Student: Which surface of the target does this binder cover?

Tutor: The target is a DUF2007 domain-containing protein from Erysipelotrichales. The 68-residue minibinder covers a loop bearing an isoleucine and a tryptophan, along with the neighbouring strands. All the complexes here are computer models, and the binding outcomes are predictions drawn from them, not measurements.

Student: Here is the target sequence: MDMIAIWNRKEIMVTDNMERLAKARYALQGAGIQYSLITKNLSAVNRSAPPIAQGSHHNDAMYYLYVHKKDEDMALHVIQEAIRSF

And here is the starting binder: SRLRQILDEMRAAFGSDDDRVGALHQEMAAILRQRLSRAEFGRFMMAAIYLSADEWFRYLDRLVRRVN

This is the structural model for those sequences.
């Protein structure tokens, strides 16, 4: 099983929506597709900002879902199917 | 230095030869394992998973300068 690293990964989803992320992860697990989840705190730069700047109440975290590029097409397919089921 | 050579080769191969970038990363890791603390080496290995390409190359550039 190859490491999913910056040189061989494909970004298949970027979201701040935990429900959408959960559906995608569930679909990938059901298909046996290895994935990597990276959380980036977008407001880490904004943590020094005034409270009013943070008053927009945006989720400070953005979720990046990656798969190995060999799995990109299948991963997109199963995620699209999972999301369309609703 | 060898670390600088590896980094330059990684930049050149990035986006076109995944296997070469992976092999170069492994070679860099073998060198850095002997020069970094356990915690620093862990961060080096995680950088290839966590960062964007631009962040990764900036991180590697700073690391190679510091270790040399």
């Amino acid at each position: 099983m190859d490491m999913i690293a910056i040189w061989n990964r494909k970004e298949i989803m970027v979201t701040d929506n935990m429900e959408r992320l959960a559906k995608a992860r569930y679909a990938l697990q059901g298909a046996g597709i290895q994935y990597s989840l990276i959380t980036k705190n977008l407001s880490a730069v904004n943590r020094s900002a005034p409270p009013i700047a943070q008053g927009s109440h945006h989720n400070d975290a953005m979720y990046y879902l990656y798969v190995h590029k060999k799995d990109e097409d299948m991963a997109l397919h199963v995620i699209q199917e999972a999301i369309r089921s609703f | 230095s060898r670390l600088r050579q590896i980094l330059d080769e990684m930049r050149a191969a990035f986006g076109s030869d995944d296997d070469r970038v992976g092999a170069l990363h492994q070679e860099m890791a073998a060198i850095l394992r002997q020069r970094l603390s356990r915690a620093e080496f862990g961060r080096f290995m995680m950088a290839a998973i966590y960062l964007s390409a631009d962040e990764w190359f900036r991180y590697l550039d700073r690391l190679v300068r510091r270790v040399n």

Each candidate is compared with the baseline, the best design so far. The first is A53S, in binder helix 4, where Ala53 only grazes target Ile6. Would you estimate that it improves, impairs or maintains binding?

Tutor: It likely maintains binding, and the baseline stays. Ser53 grazes Ile6 too. A salt bridge from binder Glu55 to target Lys40 disappears, which suggests that it contributes little.

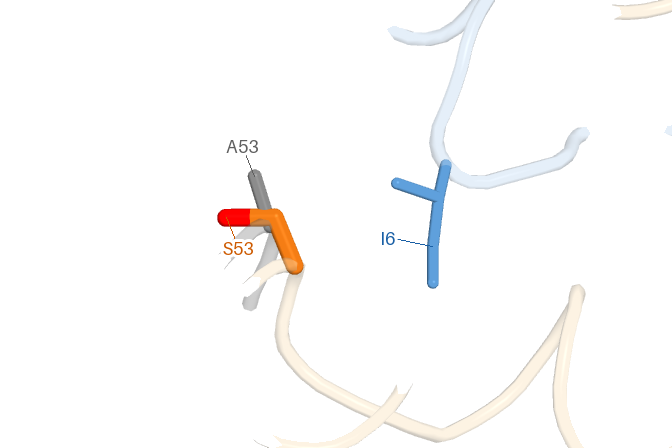
A53S beside target Ile6, with the old side chain gray, the new one orange and the target blue. Here and below, any dashes link polar atoms that lie close in one sampled model; the discussion ignores those that don't recur across predictions.

Student: His25, in binder helix 2, rests against target Trp7. Is complex formation favoured or disfavoured by H25L?

Tutor: Disfavoured, in the prediction. No reliable bound arrangement emerges, so there are no new contacts to read. Leucine may be a poor substitute for a flat ring against tryptophan.

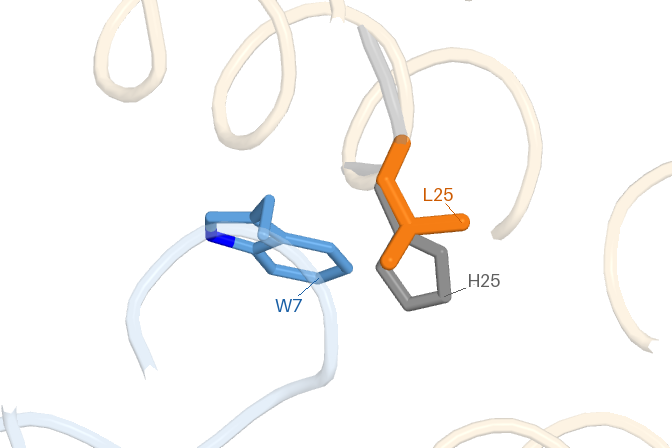
H25L laid onto the earlier design's pose, beside target Trp7.

Student: Ala48, in binder helix 3, touches target Trp7 and shares a backbone hydrogen bond with Ile6, which binder Ala53 grazes. Can you tell me whether A48Q with A53P damages the interface?

Tutor: No, binding likely benefits, and this becomes the baseline. Gln48 lies against target Ile6 and hydrogen-bonds to its backbone, while its own backbone bonds to target Arg9. Pro53 settles against Ile6, and binder Asp18 gains contact with target Asn8. Glutamine's reach and proline's rigidity could both help, but neither mutation can be credited alone.

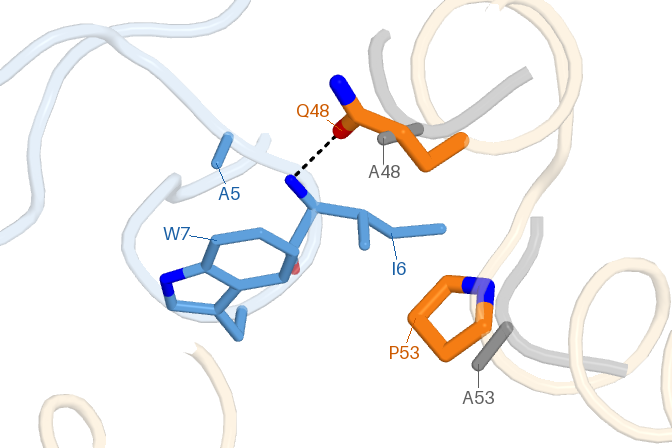
A48Q and A53P with target Ala5, Ile6 and Trp7.

Student: Asp18, in binder helix 2, touches target Trp7 and Asn8 and forms a salt bridge with Lys69. What is the expected outcome of D18F?

Tutor: Probably greatly diminished binding, with no dependable model of the complex. Phenylalanine cannot pair with the lysine's positive charge, and its bulk may also crowd the loop.

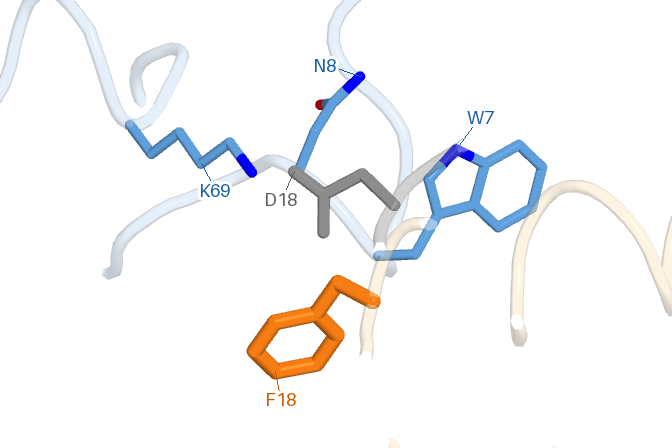
D18F with target Trp7, Asn8 and Lys69.

Student: Arg38, in binder helix 3, makes no lasting contact with the target. What is your estimate for R38P?

Tutor: It likely maintains binding, and is not carried forward. Pro38 makes no lasting contact either. Proline often disrupts helices, but this position appears to tolerate it.

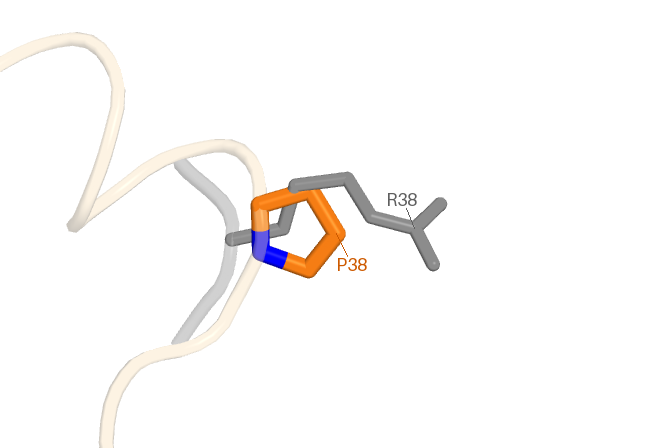
R38P, with no target residue close enough to be drawn.

Student: Gly22, in binder helix 2, just brushes target Trp7. Does G22I favour or disfavour the complex?

Tutor: It is predicted to disfavour it strongly, and the binder cannot be placed with confidence. Isoleucine branches right beside the backbone, a shape that may fit badly here.

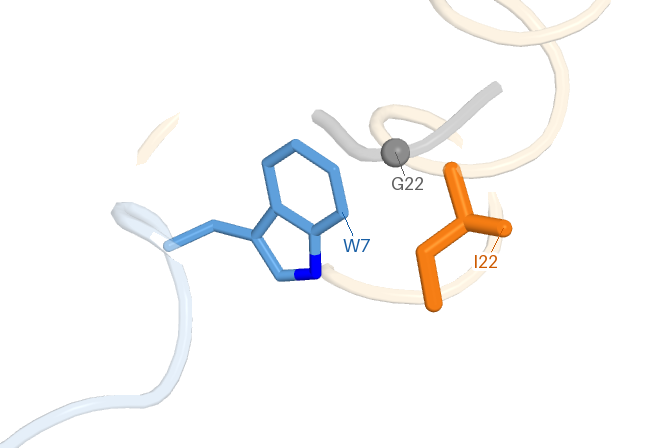
G22I beside target Trp7.

Student: Binder Gln48 holds target Ile6 by packing and a hydrogen bond, and the backbones of Gln48 and its neighbour Ile49 bond to target Arg9. Does Q48L with I49F damage the interface?

Tutor: Yes, binding likely suffers. Leu48 touches target Ala5 and Ile6 and keeps the Arg9 bond, but loses the bond to Ile6. Phe49 only skims target Ile4, Arg9 and Ile38, and binder Tyr50 loses its packing against Ile38. The missing hydrogen bonds may matter, though either mutation could be responsible.

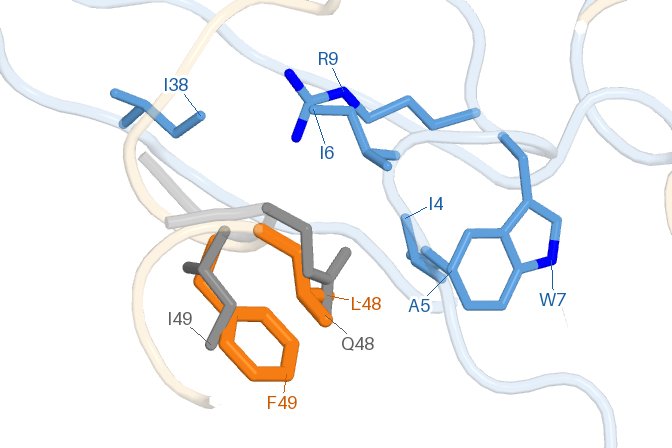
Q48L and I49F with target Ile4, Ala5, Ile6, Trp7, Arg9 and Ile38.

Student: What should I expect from Q48V alone, replacing the binder glutamine that engages target Ile6 and Arg9?

Tutor: Probably much weaker binding, without a trustworthy bound structure. Valine's side chain cannot hydrogen-bond, but neither can the original alanine's, so its branched shape and poor fit to helices may add to the cost.

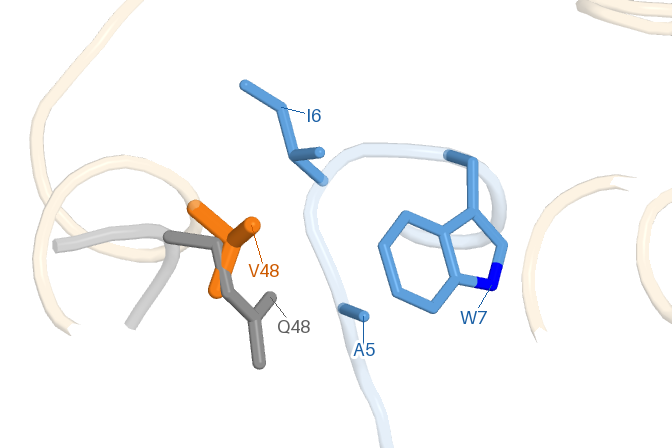
Q48V with target Ala5, Ile6 and Trp7.

Student: The next candidate combines D18A and Q48R, changing the binder's partners for target Lys69 and Ile6. Does it improve, impair or maintain binding?

Tutor: It likely impairs binding, and the binder's placement is uncertain. Removing a negative charge and adding a positive one may suit a surface bearing Lys69 and Arg9 poorly, but the two effects cannot be separated.

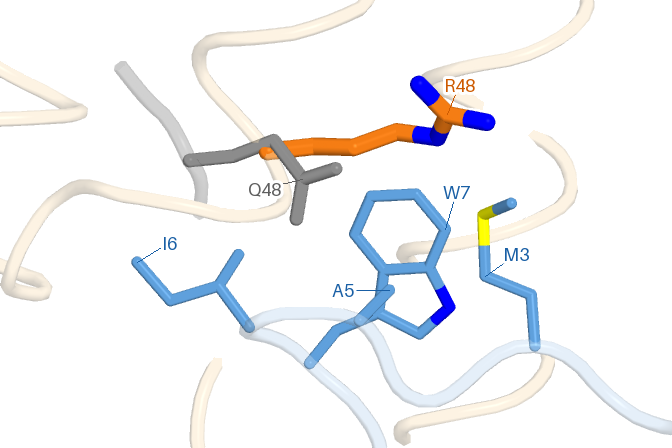
Q48R with target Met3, Ala5, Ile6 and Trp7.

Student: In the binder's loops, Phe14 lies against target Ile6 and Trp7, and the Leu51 backbone bonds to target Arg9. Is the complex favoured or disfavoured by F14V with L51V?

Tutor: Likely disfavoured, and no clear docking emerges. Both side chains shrink, which could loosen the packing, though this pair does not show which matters more.

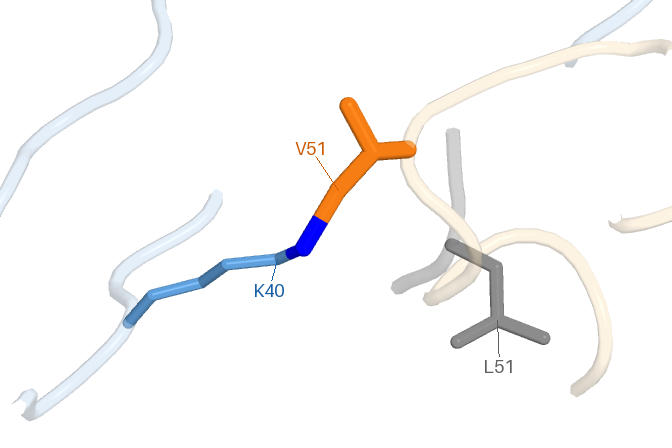
L51V near target Lys40.

Student: Binder Pro53 sits against target Ile6. Would P53V harm the interface?

Tutor: No, binding likely holds, though the baseline keeps proline. Val53 also sits against Ile6, so a compact nonpolar side chain seems sufficient, without proline's ring.

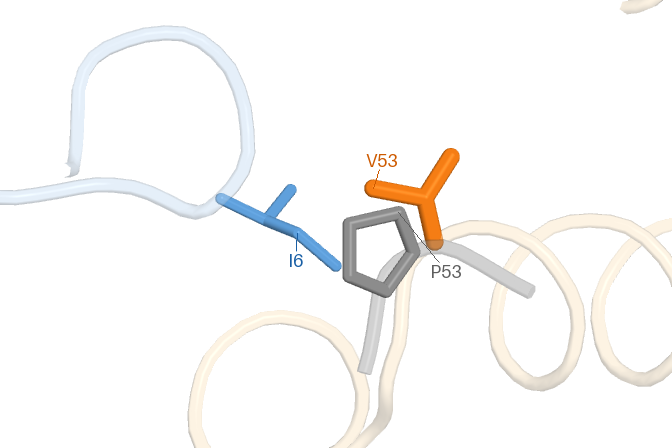
P53V beside target Ile6.

Student: Back to binder Phe14, which covers target Ile6 and Trp7. What is the expected outcome of F14I?

Tutor: Probably diminished binding, with no convincing placement on the target. Isoleucine is hydrophobic too, so the ring's size or flatness may be what counts.

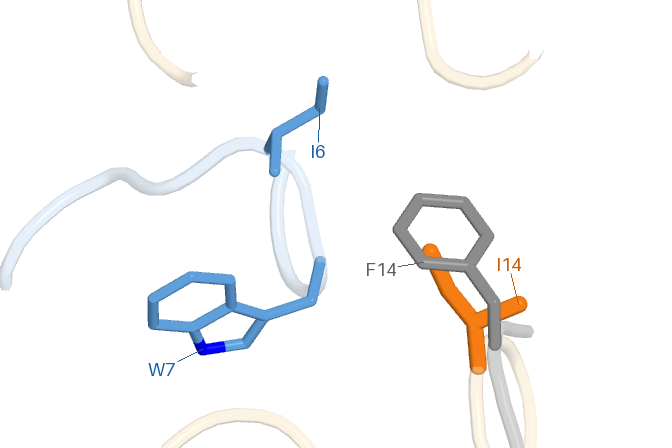
F14I with target Ile6 and Trp7.

Student: H25L comes up again, now on the baseline carrying Gln48 and Pro53. How would you estimate the effect of replacing that histidine against target Trp7?

Tutor: It likely impairs binding severely, and again the complex is poorly defined. That supports a preference for a ring here, although the contacts do not explain why the penalty is larger this time.

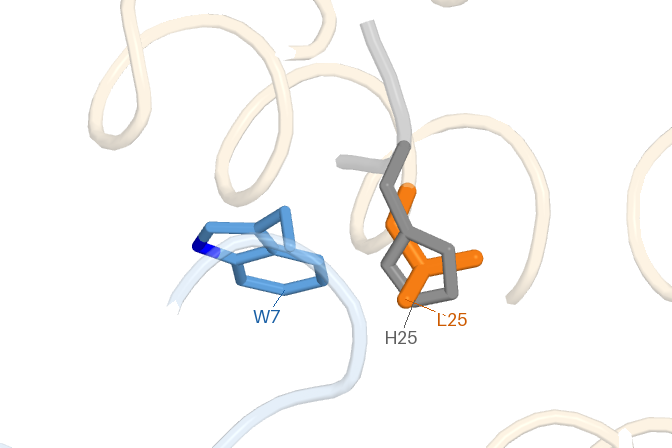
H25L beside target Trp7.

Student: Does F14S, at the binder's loop contact with target Ile6 and Trp7, favour or disfavour complex formation?

Tutor: The prediction is that it strongly disfavours it, leaving no reliable arrangement. Small, polar serine presumably leaves those hydrophobic target side chains poorly covered.

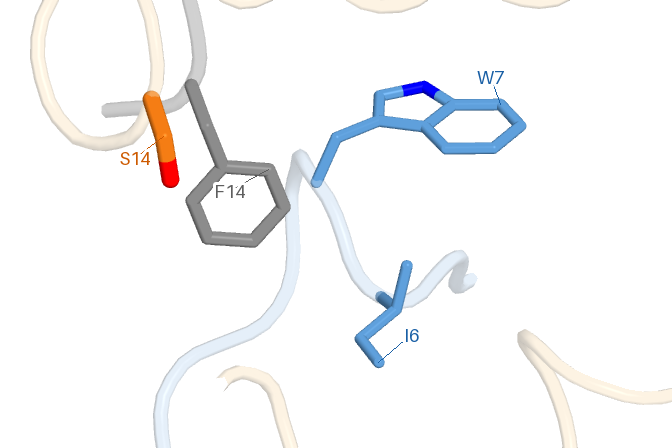
F14S with target Ile6 and Trp7.

Student: Val21, in binder helix 2, also touches target Trp7. Can you tell whether V21F damages the interface?

Tutor: Yes, binding likely suffers badly, and the model cannot settle where the binder sits. Phenylalanine may be too large for the space that valine fills beside the tryptophan.

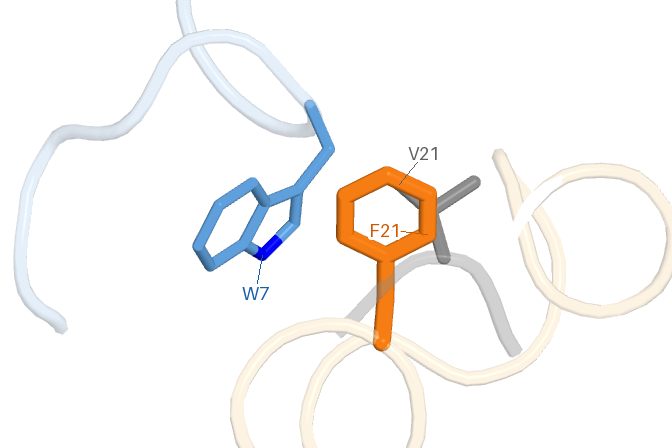
V21F beside target Trp7.

Student: Ser52, in the loop before binder helix 4, has only glancing contact with target Ile6. What outcome is expected for S52Y?

Tutor: Probably greatly improved binding, and this candidate becomes the baseline. Tyr52 lies against Glu11, on a target strand, and hydrogen-bonds to it. Tyrosine seems to reach a partner that serine cannot, offering a ring for packing and a hydroxyl suited to a carboxylate.

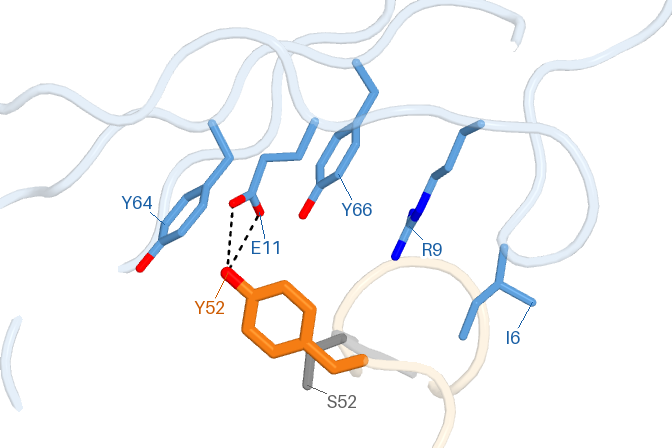
S52Y with target Ile6, Arg9, Glu11, Tyr64 and Tyr66.

Student: On this baseline, binder Phe14 still contacts target Ile6 and Trp7. Would F14L improve, impair or maintain binding?

Tutor: It likely impairs it. Leu14 keeps the Trp7 contact but loses Ile6, suggesting that phenylalanine is valuable because it spans both.

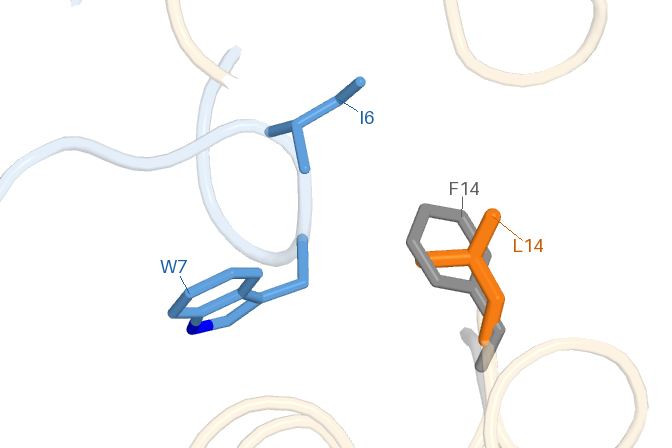
F14L with target Ile6 and Trp7.

Student: Binder Gly22 still lightly touches target Trp7. Is the complex favoured or disfavoured by G22F?

Tutor: Neither; predicted formation is about the same, so glycine stays. Phe22 rests against target Met3 and Trp7 without a clear gain. Size alone therefore seems not to explain G22I. A flat ring may fit where isoleucine cannot, though the baseline also differs between those candidates.

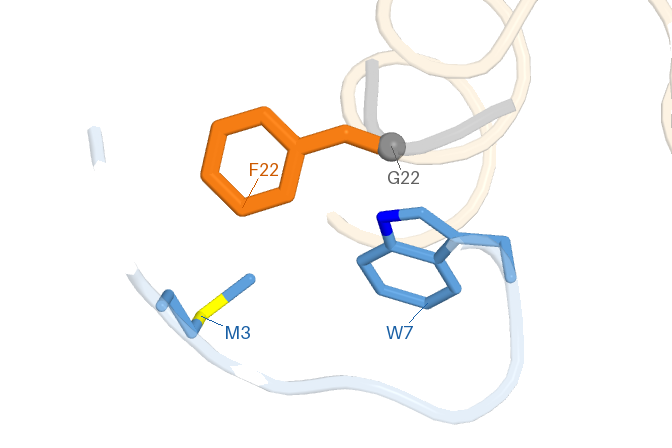
G22F with target Met3 and Trp7.

Student: Binder His25 remains against target Trp7. Does H25Y damage the interface?

Tutor: No, it likely benefits binding, and joins the baseline. Tyr25 keeps the Trp7 contact, and binder Gln48 now packs against Trp7 as well. With leucine disfavoured here, a plausible reading is that the tryptophan prefers an aromatic neighbour, and tyrosine offers it a broader face.

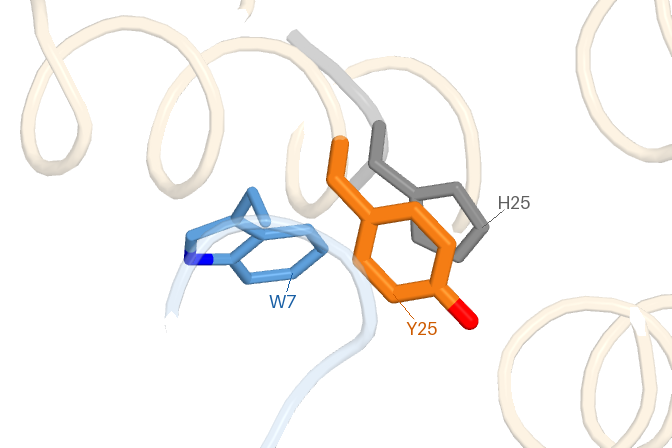
H25Y beside target Trp7.

Student: Which design comes out best overall?

Tutor: The one carrying H25Y, A48Q, S52Y and A53P. It is predicted to bind far better than the starting design, and its interface is modelled with confidence.

Its sequence is: SRLRQILDEMRAAFGSDDDRVGALYQEMAAILRQRLSRAEFGRFMMAQIYLYPDEWFRYLDRLVRRVN

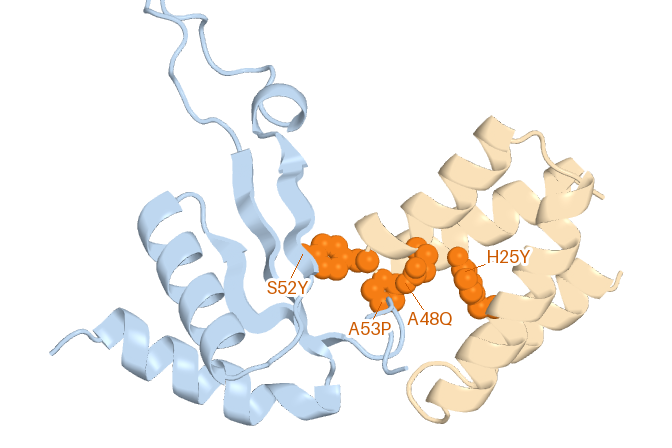
The whole final complex, with the target pale blue, the binder pale orange and the side chains that differ from the start as orange spheres.

Student: So what does this target want from a binder?

Tutor: The predictions favour a close-fitting, largely hydrophobic cradle around target Ile6 and Trp7. On the binder, Phe14 and Trp56 span both residues, although no candidate varies Trp56. Compact Val21 and an aromatic ring at position 25, preferably tyrosine, meet Trp7, while proline or valine at position 53 meets Ile6.

Around that cradle, they favour matched polar partners: binder Asp18 for target Lys69, Gln48 for the Ile6 backbone, and especially Tyr52 for Glu11. The backbone of binder residues 49 to 51 adds hydrogen bonds to target Arg9 and Lys40, while binder Ile49 and Tyr50 cover target Ile38.

They argue against smaller, nonaromatic side chains at binder position 14, leucine at 25, phenylalanine at 21, isoleucine at 22, valine at 48, and giving up the negative charge at 18. Added hydrophobic bulk is not enough in these models, which favour side chains that match the shape of the target's loop and satisfy the polar groups beside it.